# Reviewing a minibinder against a Pedobacter GNAT family protein

This site poses a mixed chemical problem. Exposed strand edges offer backbone hydrogen bonds, while the helical surface beside them sets nonpolar and aromatic side chains among charged lysines. A binder has to satisfy the backbone and cover the nonpolar surface without stranding polar groups.

The target is a GNAT family protein from Pedobacter: MKTEIYLRPLTVEDATISSKWRNDPKIWVFTKFVSSGYITSEMERQWILDRINRENEKRFAICLKINNQYIGNIQLLNITTESAEFHLFIGERQFWGKGVGYCASILLLKYAFYNLDLNCIFLEVHADNLAAFSIYKKVGFKPITQSGNFIRMGIDAKSLKGITLTT

The starting design is a 79-residue minibinder: MKEEILKQLKEKLPEYYEEIKEALEKKEEEAKEAGKEMKIKMVHALFLEEQGLIALNIHYELDGKEKVEEFGEIDLPEN

Backbone model:
């Protein structure tokens, strides 16, 4: 069953929810994130404020269409004229395995390739995170290399062929 | 603005014109029913050949607030 979502720009007000995710170790088990202490919503708010003002990053909230519930983050980091680094997490664990990751990935890649005119997007995924790896393969990411427990994958704009209609 | 999108749609995707137009009209109707002003910035038709479908995506503003979402899917014809 497909969970319907939309993306909107991340806001500092999202910190009251996302700070809870920062403190949940199950969300970060397959990431390089290492907790150094409890993260308050005010700490998260300041972090978001700094990040959303960066010109080389574009950060989105993943929200449910049905009730506007904010459930995760997806973003492009280290944006250049040609490429960016893709990051995704779904903070509300009840929505894991519900197609959210696939749908959010497609929406962000279209934004990257067609709104920002980037040529290729890269990500790193933990080798043991088979669900995420499978989703990224279905999206069209291809493995490039592996360093330790992480697989670097890439996708170029030609892999997502489409027609753009603009005002 | 919608007229510009529909003109391009007829030019670039004539086989899917009516289906995509209907999906766009549904999206605009939803905004109207919510009492909100919708401004379309960009529409994409993405061909997901492995899934056998076209995913319809829209980048728009709703009362000045930016959103990106899928607003429809169209089945591709069988080979």
């Amino acid at each position: 069953m497909k969970t319907e979502i939309y993306l909107r720009p991340l806001t500092v007000e999202d910190a009251t929810i996302s700070s809870k995710w920062r403190n949940d170790p199950k969300i970060w088990v397959f990431t390089k994130f290492v907790s150094s202490g409890y993260i308050t919503s005010e700490m998260e708010r300041q972090w978001i404020l700094d990040r959303i003002n960066r010109e080389n990053e574009k950060r989105f909230a993943i929200c449910l269409k049905i009730n506007n519930q904010y459930i995760g983050n997806i973003q492009l980091l280290n944006i250049t004229t040609e490429s960016a680094e893709f990051h995704l997490f779904i903070g509300e664990r009840q929505f894991w395995g519900k197609g959210v990751g696939y749908c959010a990935s497609i929406l962000l890649l279209k934004y990257a390739f067609y709104n920002l005119d980037l040529n290729c997007i890269f990500l790193e995924v933990h080798a043991d995170n088979l669900a995420a790896f499978s989703i990224y393969k279905k999206v069209g990411f291809k493995p490039i290399t592996q360093s330790g427990n992480f697989i670097r994958m890439g996708i170029d704009a030609k892999s997502l062929k489409g027609i753009t209609l603009t005002t | 603005m919608k007229e510009e999108i529909l003109k391009q749609l007829k030019e670039k995707l004539p086989e899917y014109y009516e289906e995509i137009k209907e999906a766009l009209e549904k999206k605009e109707e939803e905004a109207k029913e919510a009492g909100k002003e919708m401004k379309i910035k960009m529409v994409h038709a993405l061909f997901l050949e492995e899934q056998g479908l076209i995913a319809l995506n829209i980048h728009y503003e709703l009362d000045g607030k930016e959103k990106v979402e899928e607003f429809g899917e169209i089945d591709l014809p069988e080979n």

All structures and outcomes here come from prediction, and none has been measured in a laboratory.

At the start, V43, A45 and F47 in the binder's first strand pair with the backbone of target L165, I163 and K161. Its first helix lies against the same stretch, and V68 in its third strand pairs with target L7. Each round is compared with the current lead, the best design up to that point.

## Round 1: E to I at position 70

Changing E to I at position 70, in the third strand, is predicted to strengthen binding. The glutamate forms a salt bridge with target K2 and a backbone hydrogen bond with target K65. Isoleucine gives up the salt bridge, keeps the hydrogen bond and rests against target L107. Elsewhere, binder Q51 reaches target K138, while binder M42 leaves target Y114. Covering a leucine appears to be worth more here than the ion pair. This design becomes the current lead.

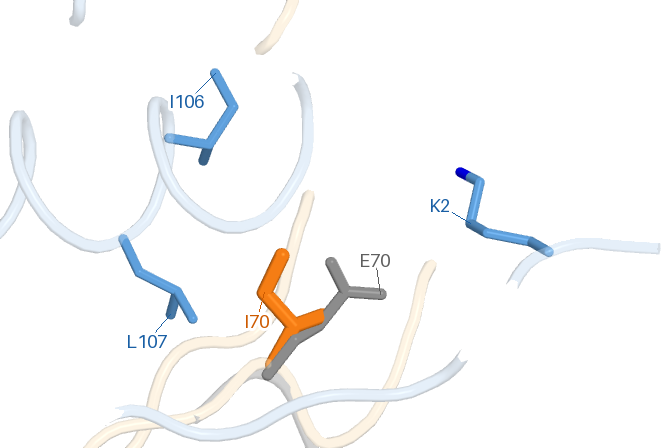
E to I at position 70 near target K2, I106 and L107, with the old side chain gray, the new one orange and target residues blue. Throughout, dashed lines are the polar contacts of just the one model drawn; only those that persist from model to model count as bonds in the text.

## Round 2: E to N at position 4

The mutation E to N at position 4, in the first helix, is predicted to be harmless but brings no gain. Glutamate only grazes target T166 and T167, whereas asparagine hydrogen bonds to the T166 backbone. However, binder K41 loses its own bond to T166, and binder K12 leaves target L165, so the changes may cancel. The current lead stays.

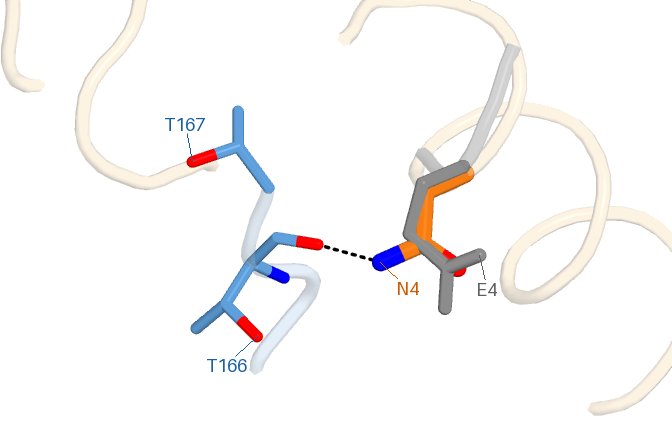
E to N at position 4, beside target T166 and T167.

## Round 3: E to L at position 4, L to Y at position 46, E to N at position 50

Together, E to L at position 4, L to Y at position 46 and E to N at position 50 are computed to be highly unfavorable. Beforehand, binder E4 skims the target's tail, L46 in the first strand touches target L160, and the loop residue E50 has no lasting contact. The variant cannot be placed reliably on the target. Crowding by the larger tyrosine is conceivable, but no single mutation can be blamed, and all are discarded.

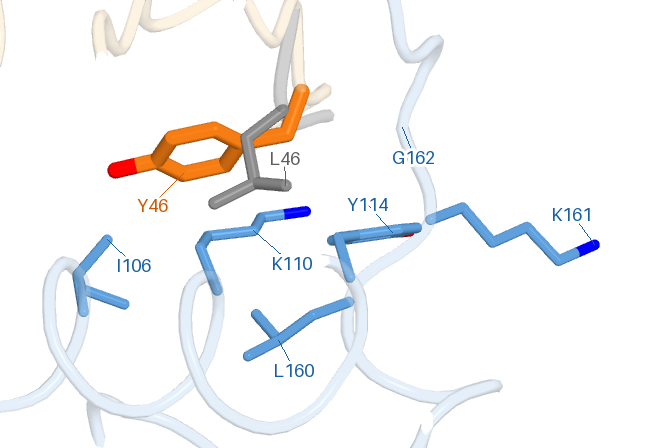
L to Y at position 46, with target I106, K110, Y114 and L160 to G162.

## Round 4: K to G at position 67

Replacing K with G at position 67 is predicted to weaken binding sharply. This third-strand lysine lies against target Y6, and with glycine the binding mode becomes uncertain. Glycine removes the side chain and favors strands poorly, so it may also loosen the neighboring backbone pairing with target L7. The lysine is retained.

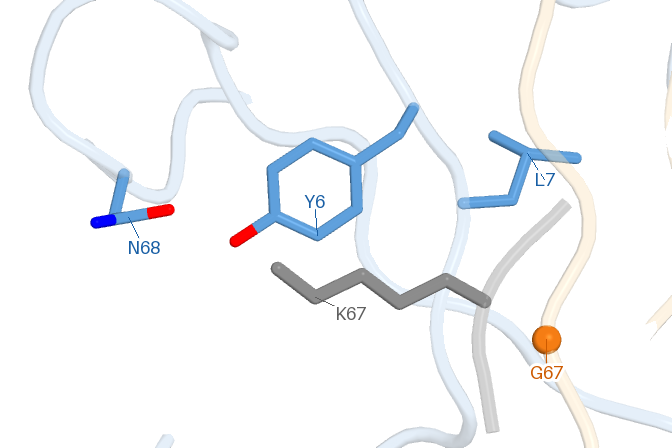
K to G at position 67, near target Y6, L7 and N68.

## Round 5: V to M at position 68

For V to M at position 68, the predicted effect is positive. Both residues pair with the backbone of target L7. Valine touches target L107, while methionine instead reaches the side chains of target L7, F60 and Y111. A longer, flexible, nonpolar side chain seems to fill this aromatic pocket better. M68 joins I70 in the current lead.

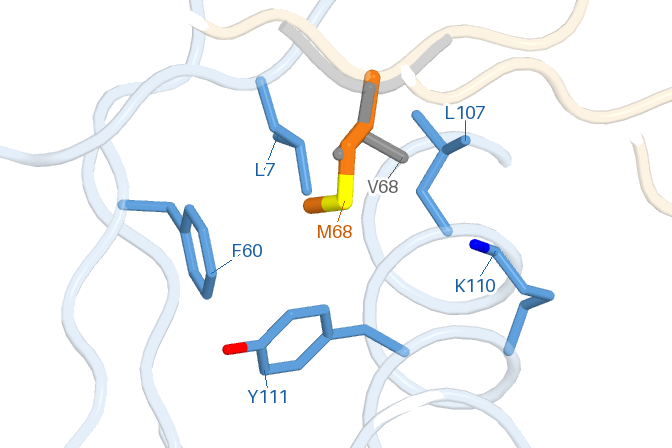
V to M at position 68, among target L7, F60, L107, K110 and Y111.

## Round 6: L to N at position 46

Mutating L to N at position 46 is predicted to be very harmful. Leucine contacts target L160, while asparagine lies against target K110 and hydrogen bonds to it. Binder N57 gains contact with target L107, but binder L48 leaves target I106, K12 leaves target L165, and Q51 loses its bond to the target K138 backbone. In this design, the new hydrogen bond apparently cannot offset the wider disturbance. The current lead keeps L46.

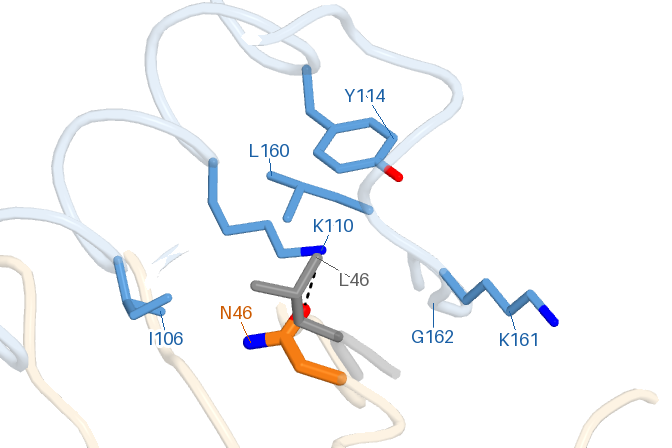
L to N at position 46, shown with target I106, K110, Y114 and L160 to G162.

## Round 7: M to H at position 68

The change from M to H at position 68 has a strongly negative predicted effect. Methionine sits among target L7, F60 and Y111, but the histidine variant has no dependable modelled placement. A rigid, polar ring probably suits this pocket less well than either valine or methionine. M68 stays.

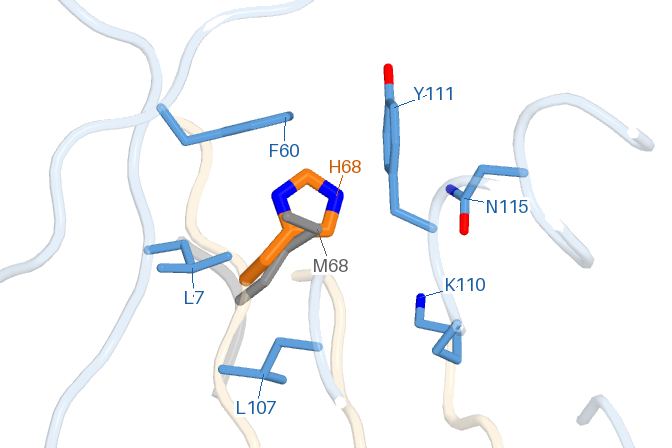
M to H at position 68, with the variant laid onto the earlier design's pose near target L7, F60, L107, Y111 and their neighbors.

## Round 8: L to V at position 48

Substituting L to V at position 48, in the first strand, is computed to be neutral. Valine keeps leucine's contact with target I106 and adds target L160. Binder E4 replaces M1 against target T167, while binder Q8 and Q51 lose hydrogen bonds to the target backbone. Either aliphatic residue seems adequate, and the current lead is unchanged.

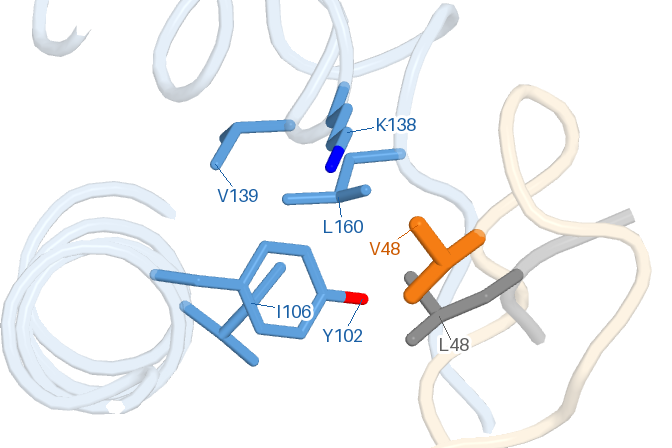
L to V at position 48, near target Y102, I106, K138, V139 and L160.

## Round 9: M to E at position 42, H to F at position 44, N to L at position 57

The combination of M to E at position 42, H to F at position 44 and N to L at position 57 is computed to be favorable. In the first strand, M42 rests on target N115 and T164. Glutamate keeps the T164 contact, hydrogen bonds to N115 and forms a salt bridge with target K110. F44 covers the same surface as histidine, target K110, Y114 and G162 to T164, with a less polar ring. In the second strand, L57 extends asparagine's K110 contact to target I106 and L107.

Nearby, binder L46 takes over from L48 against target I106, F47 gains target G162, Q51 switches its hydrogen bond to target Y102, and H59 releases target N115. A plausible reading is that nonpolar groups cover the carbon chain of K110 while glutamate meets its charge, though the individual contributions are unresolved. All three mutations enter the current lead.

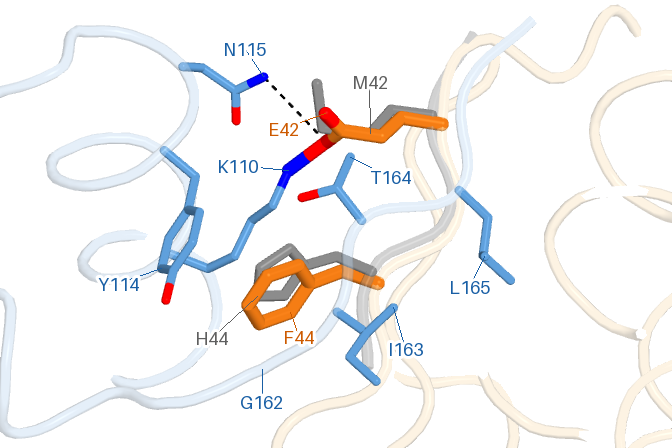
H to F at position 44 and M to E at position 42, with target K110, Y114, N115 and G162 to L165.

## Round 10: K to I at position 2, F to K at position 44, K to Y at position 67

Combining K to I at position 2, F to K at position 44 and K to Y at position 67 is predicted to weaken binding greatly. Binder position 2 makes no stable contact either way, and Y67 touches target Y6 as lysine does. K44 retains target K110 and Y114 and hydrogen bonds to T164, but loses the ring's coverage of G162 and I163. Binder E42, L46 and F47 also lose contacts, although Q51 and I70 gain some. A positive charge beside target K110 is a reasonable suspect, but it is not tested alone. The set is dropped.

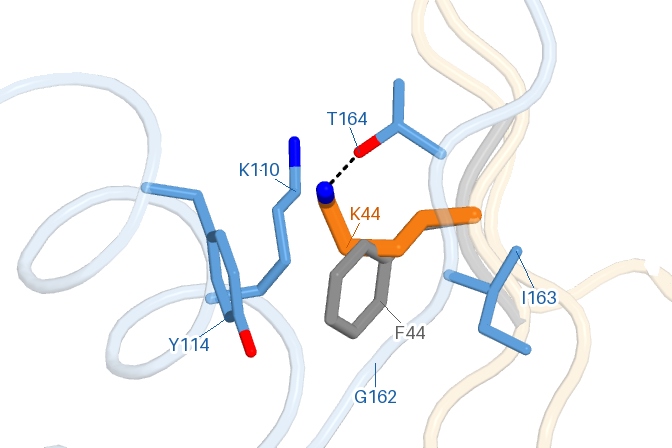
F to K at position 44, against target K110, Y114 and G162 to T164.

## Round 11: A to E at position 55

A to E at position 55, in the second strand, leaves predicted binding about the same. Alanine has no consistent target contact, and glutamate merely brushes target Y102, while binder F47 loses target G162. The position seems peripheral, and the current lead keeps alanine.

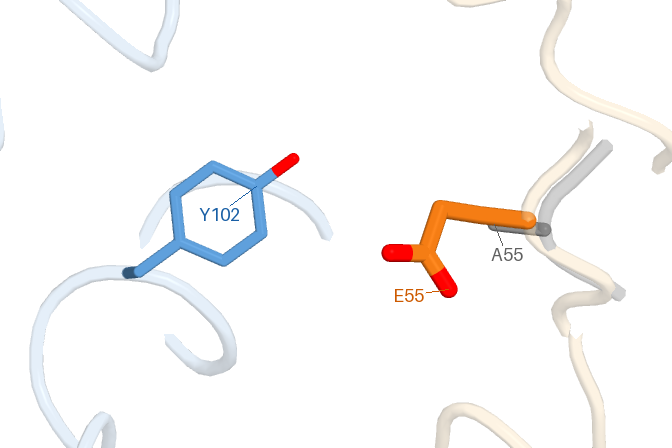
A to E at position 55, near target Y102.

## Round 12: L to N at position 46, K to Q at position 65, K to R at position 67

Made together, L to N at position 46, K to Q at position 65 and K to R at position 67 are predicted to be harmless, with no net benefit. N46 keeps only faint contact with target I106 and L160, where leucine packs. In the third strand, Q65 reaches target R8 from a previously idle position, and R67 keeps the target Y6 contact while hydrogen bonding to Y6 and target N68.

The asparagine that is so costly in round 6 is tolerated here. The new third-strand contacts may compensate, or the round 9 mutations may make L46 less important. The current lead stands.

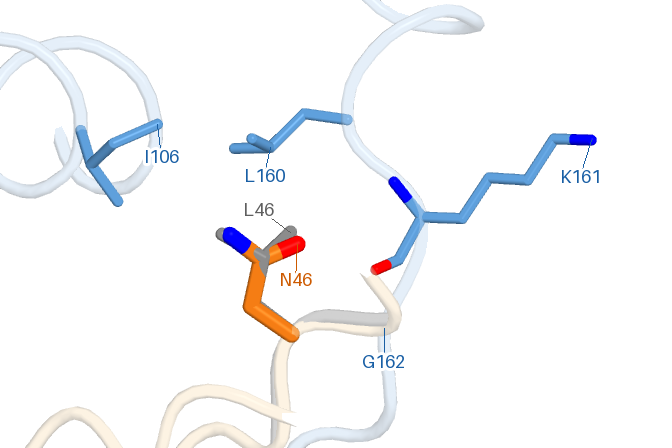
L to N at position 46, with target I106 and L160 to G162.

## Round 13: Q to L at position 8

With Q to L at position 8, in the first helix, the predicted effect is neutral. Leucine keeps the target L165 contact and trades glutamine's hydrogen bond to the T166 backbone for packing against that residue. Binder V43 also gains T166, but binder I5, L9 and K12 each lose a contact along the target's tail. The exchange looks even, and Q8 stays.

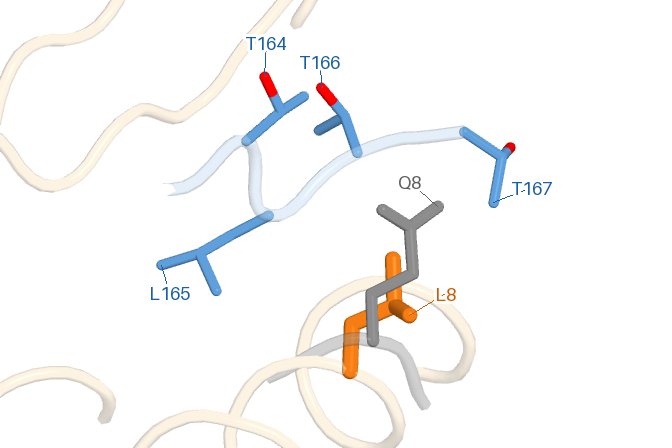
Q to L at position 8, alongside target T164 to T167.

## Round 14: E to L at position 42, F to V at position 47, E to I at position 66

As a group, E to L at position 42, F to V at position 47 and E to I at position 66 are computed to be unfavorable. L42 touches target K110 and T164 but cannot make glutamate's salt bridge or its bond to target N115, which binder H59 picks up. V47 preserves backbone pairing with target K161 but loses the ring's contact with G162 and I163. I66 meets target P9 just as glutamate does. Either first-strand loss could explain the decline, and nothing is carried forward.

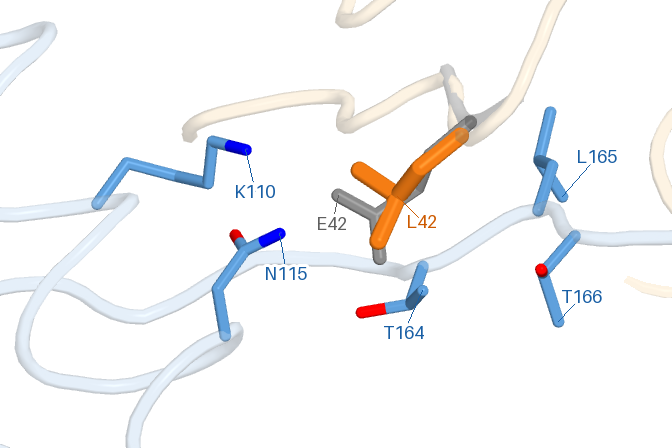
E to L at position 42, near target K110, N115 and T164 to T166.

## Round 15: E to K at position 4, L to I at position 13, E to R at position 69

The set of E to K at position 4, L to I at position 13 and E to R at position 69 is predicted to be severely harmful. K4 moves from glancing contact with target T166 to packing against T167, and I13, in a loop, keeps leucine's contact with target I163. In the third strand, R69 still touches target Y6 and K65, but replaces a salt bridge to K65 with a like charge. Binder K41 and I70 lose backbone hydrogen bonds, and E66 leaves target P9. Repulsion is a likely contributor, though it is not isolated. The current lead is retained.

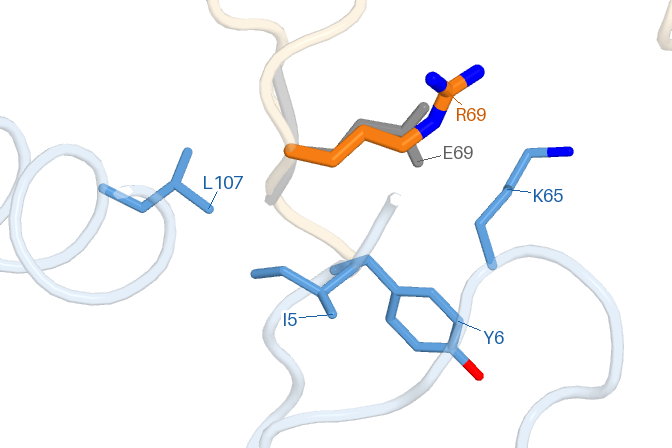
E to R at position 69, beside target I5, Y6, K65 and L107.

## The final design

The best design overall comes from round 9 and carries E42, F44, L57, M68 and I70. Its interface is modelled with confidence, and its predicted binding is far better than that of the starting design.

Its sequence is: MKEEILKQLKEKLPEYYEEIKEALEKKEEEAKEAGKEMKIKEVFALFLEEQGLIALLIHYELDGKEKMEIFGEIDLPEN

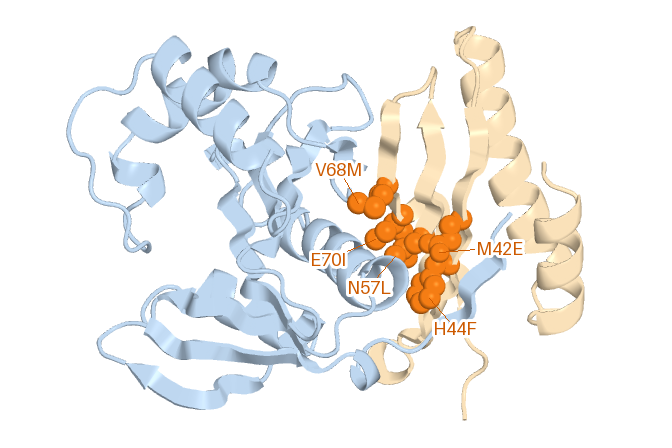
The whole final complex, with the target pale blue, the binder pale orange and side chains that differ from the start as orange spheres.

## What this target wants from a binder

The predictions favor backbone pairing along both target edges, through binder positions 43, 45 and 47 on one side and 68 on the other. The clearest side-chain preferences, each tested alone, are flexible, nonpolar methionine at 68 for target L7, F60 and Y111, and isoleucine at 70 near target L107 and C103.

Around target K110, the predictions favor glutamate at 42, an aromatic ring at 44 and leucine at 57, though only as a group. Leucine is the safer choice at 46, and position 67 appears to need a substantial side chain against target Y6. Combined mutations also suggest keeping phenylalanine at 47 and an acid at 69. Positions 4, 8, 48 and 55 tolerate the single substitutions tried, without gain.

The predictions argue against glycine at 67 and histidine at 68 and, less conclusively, against positive charges at 44 and 69, which face target lysines.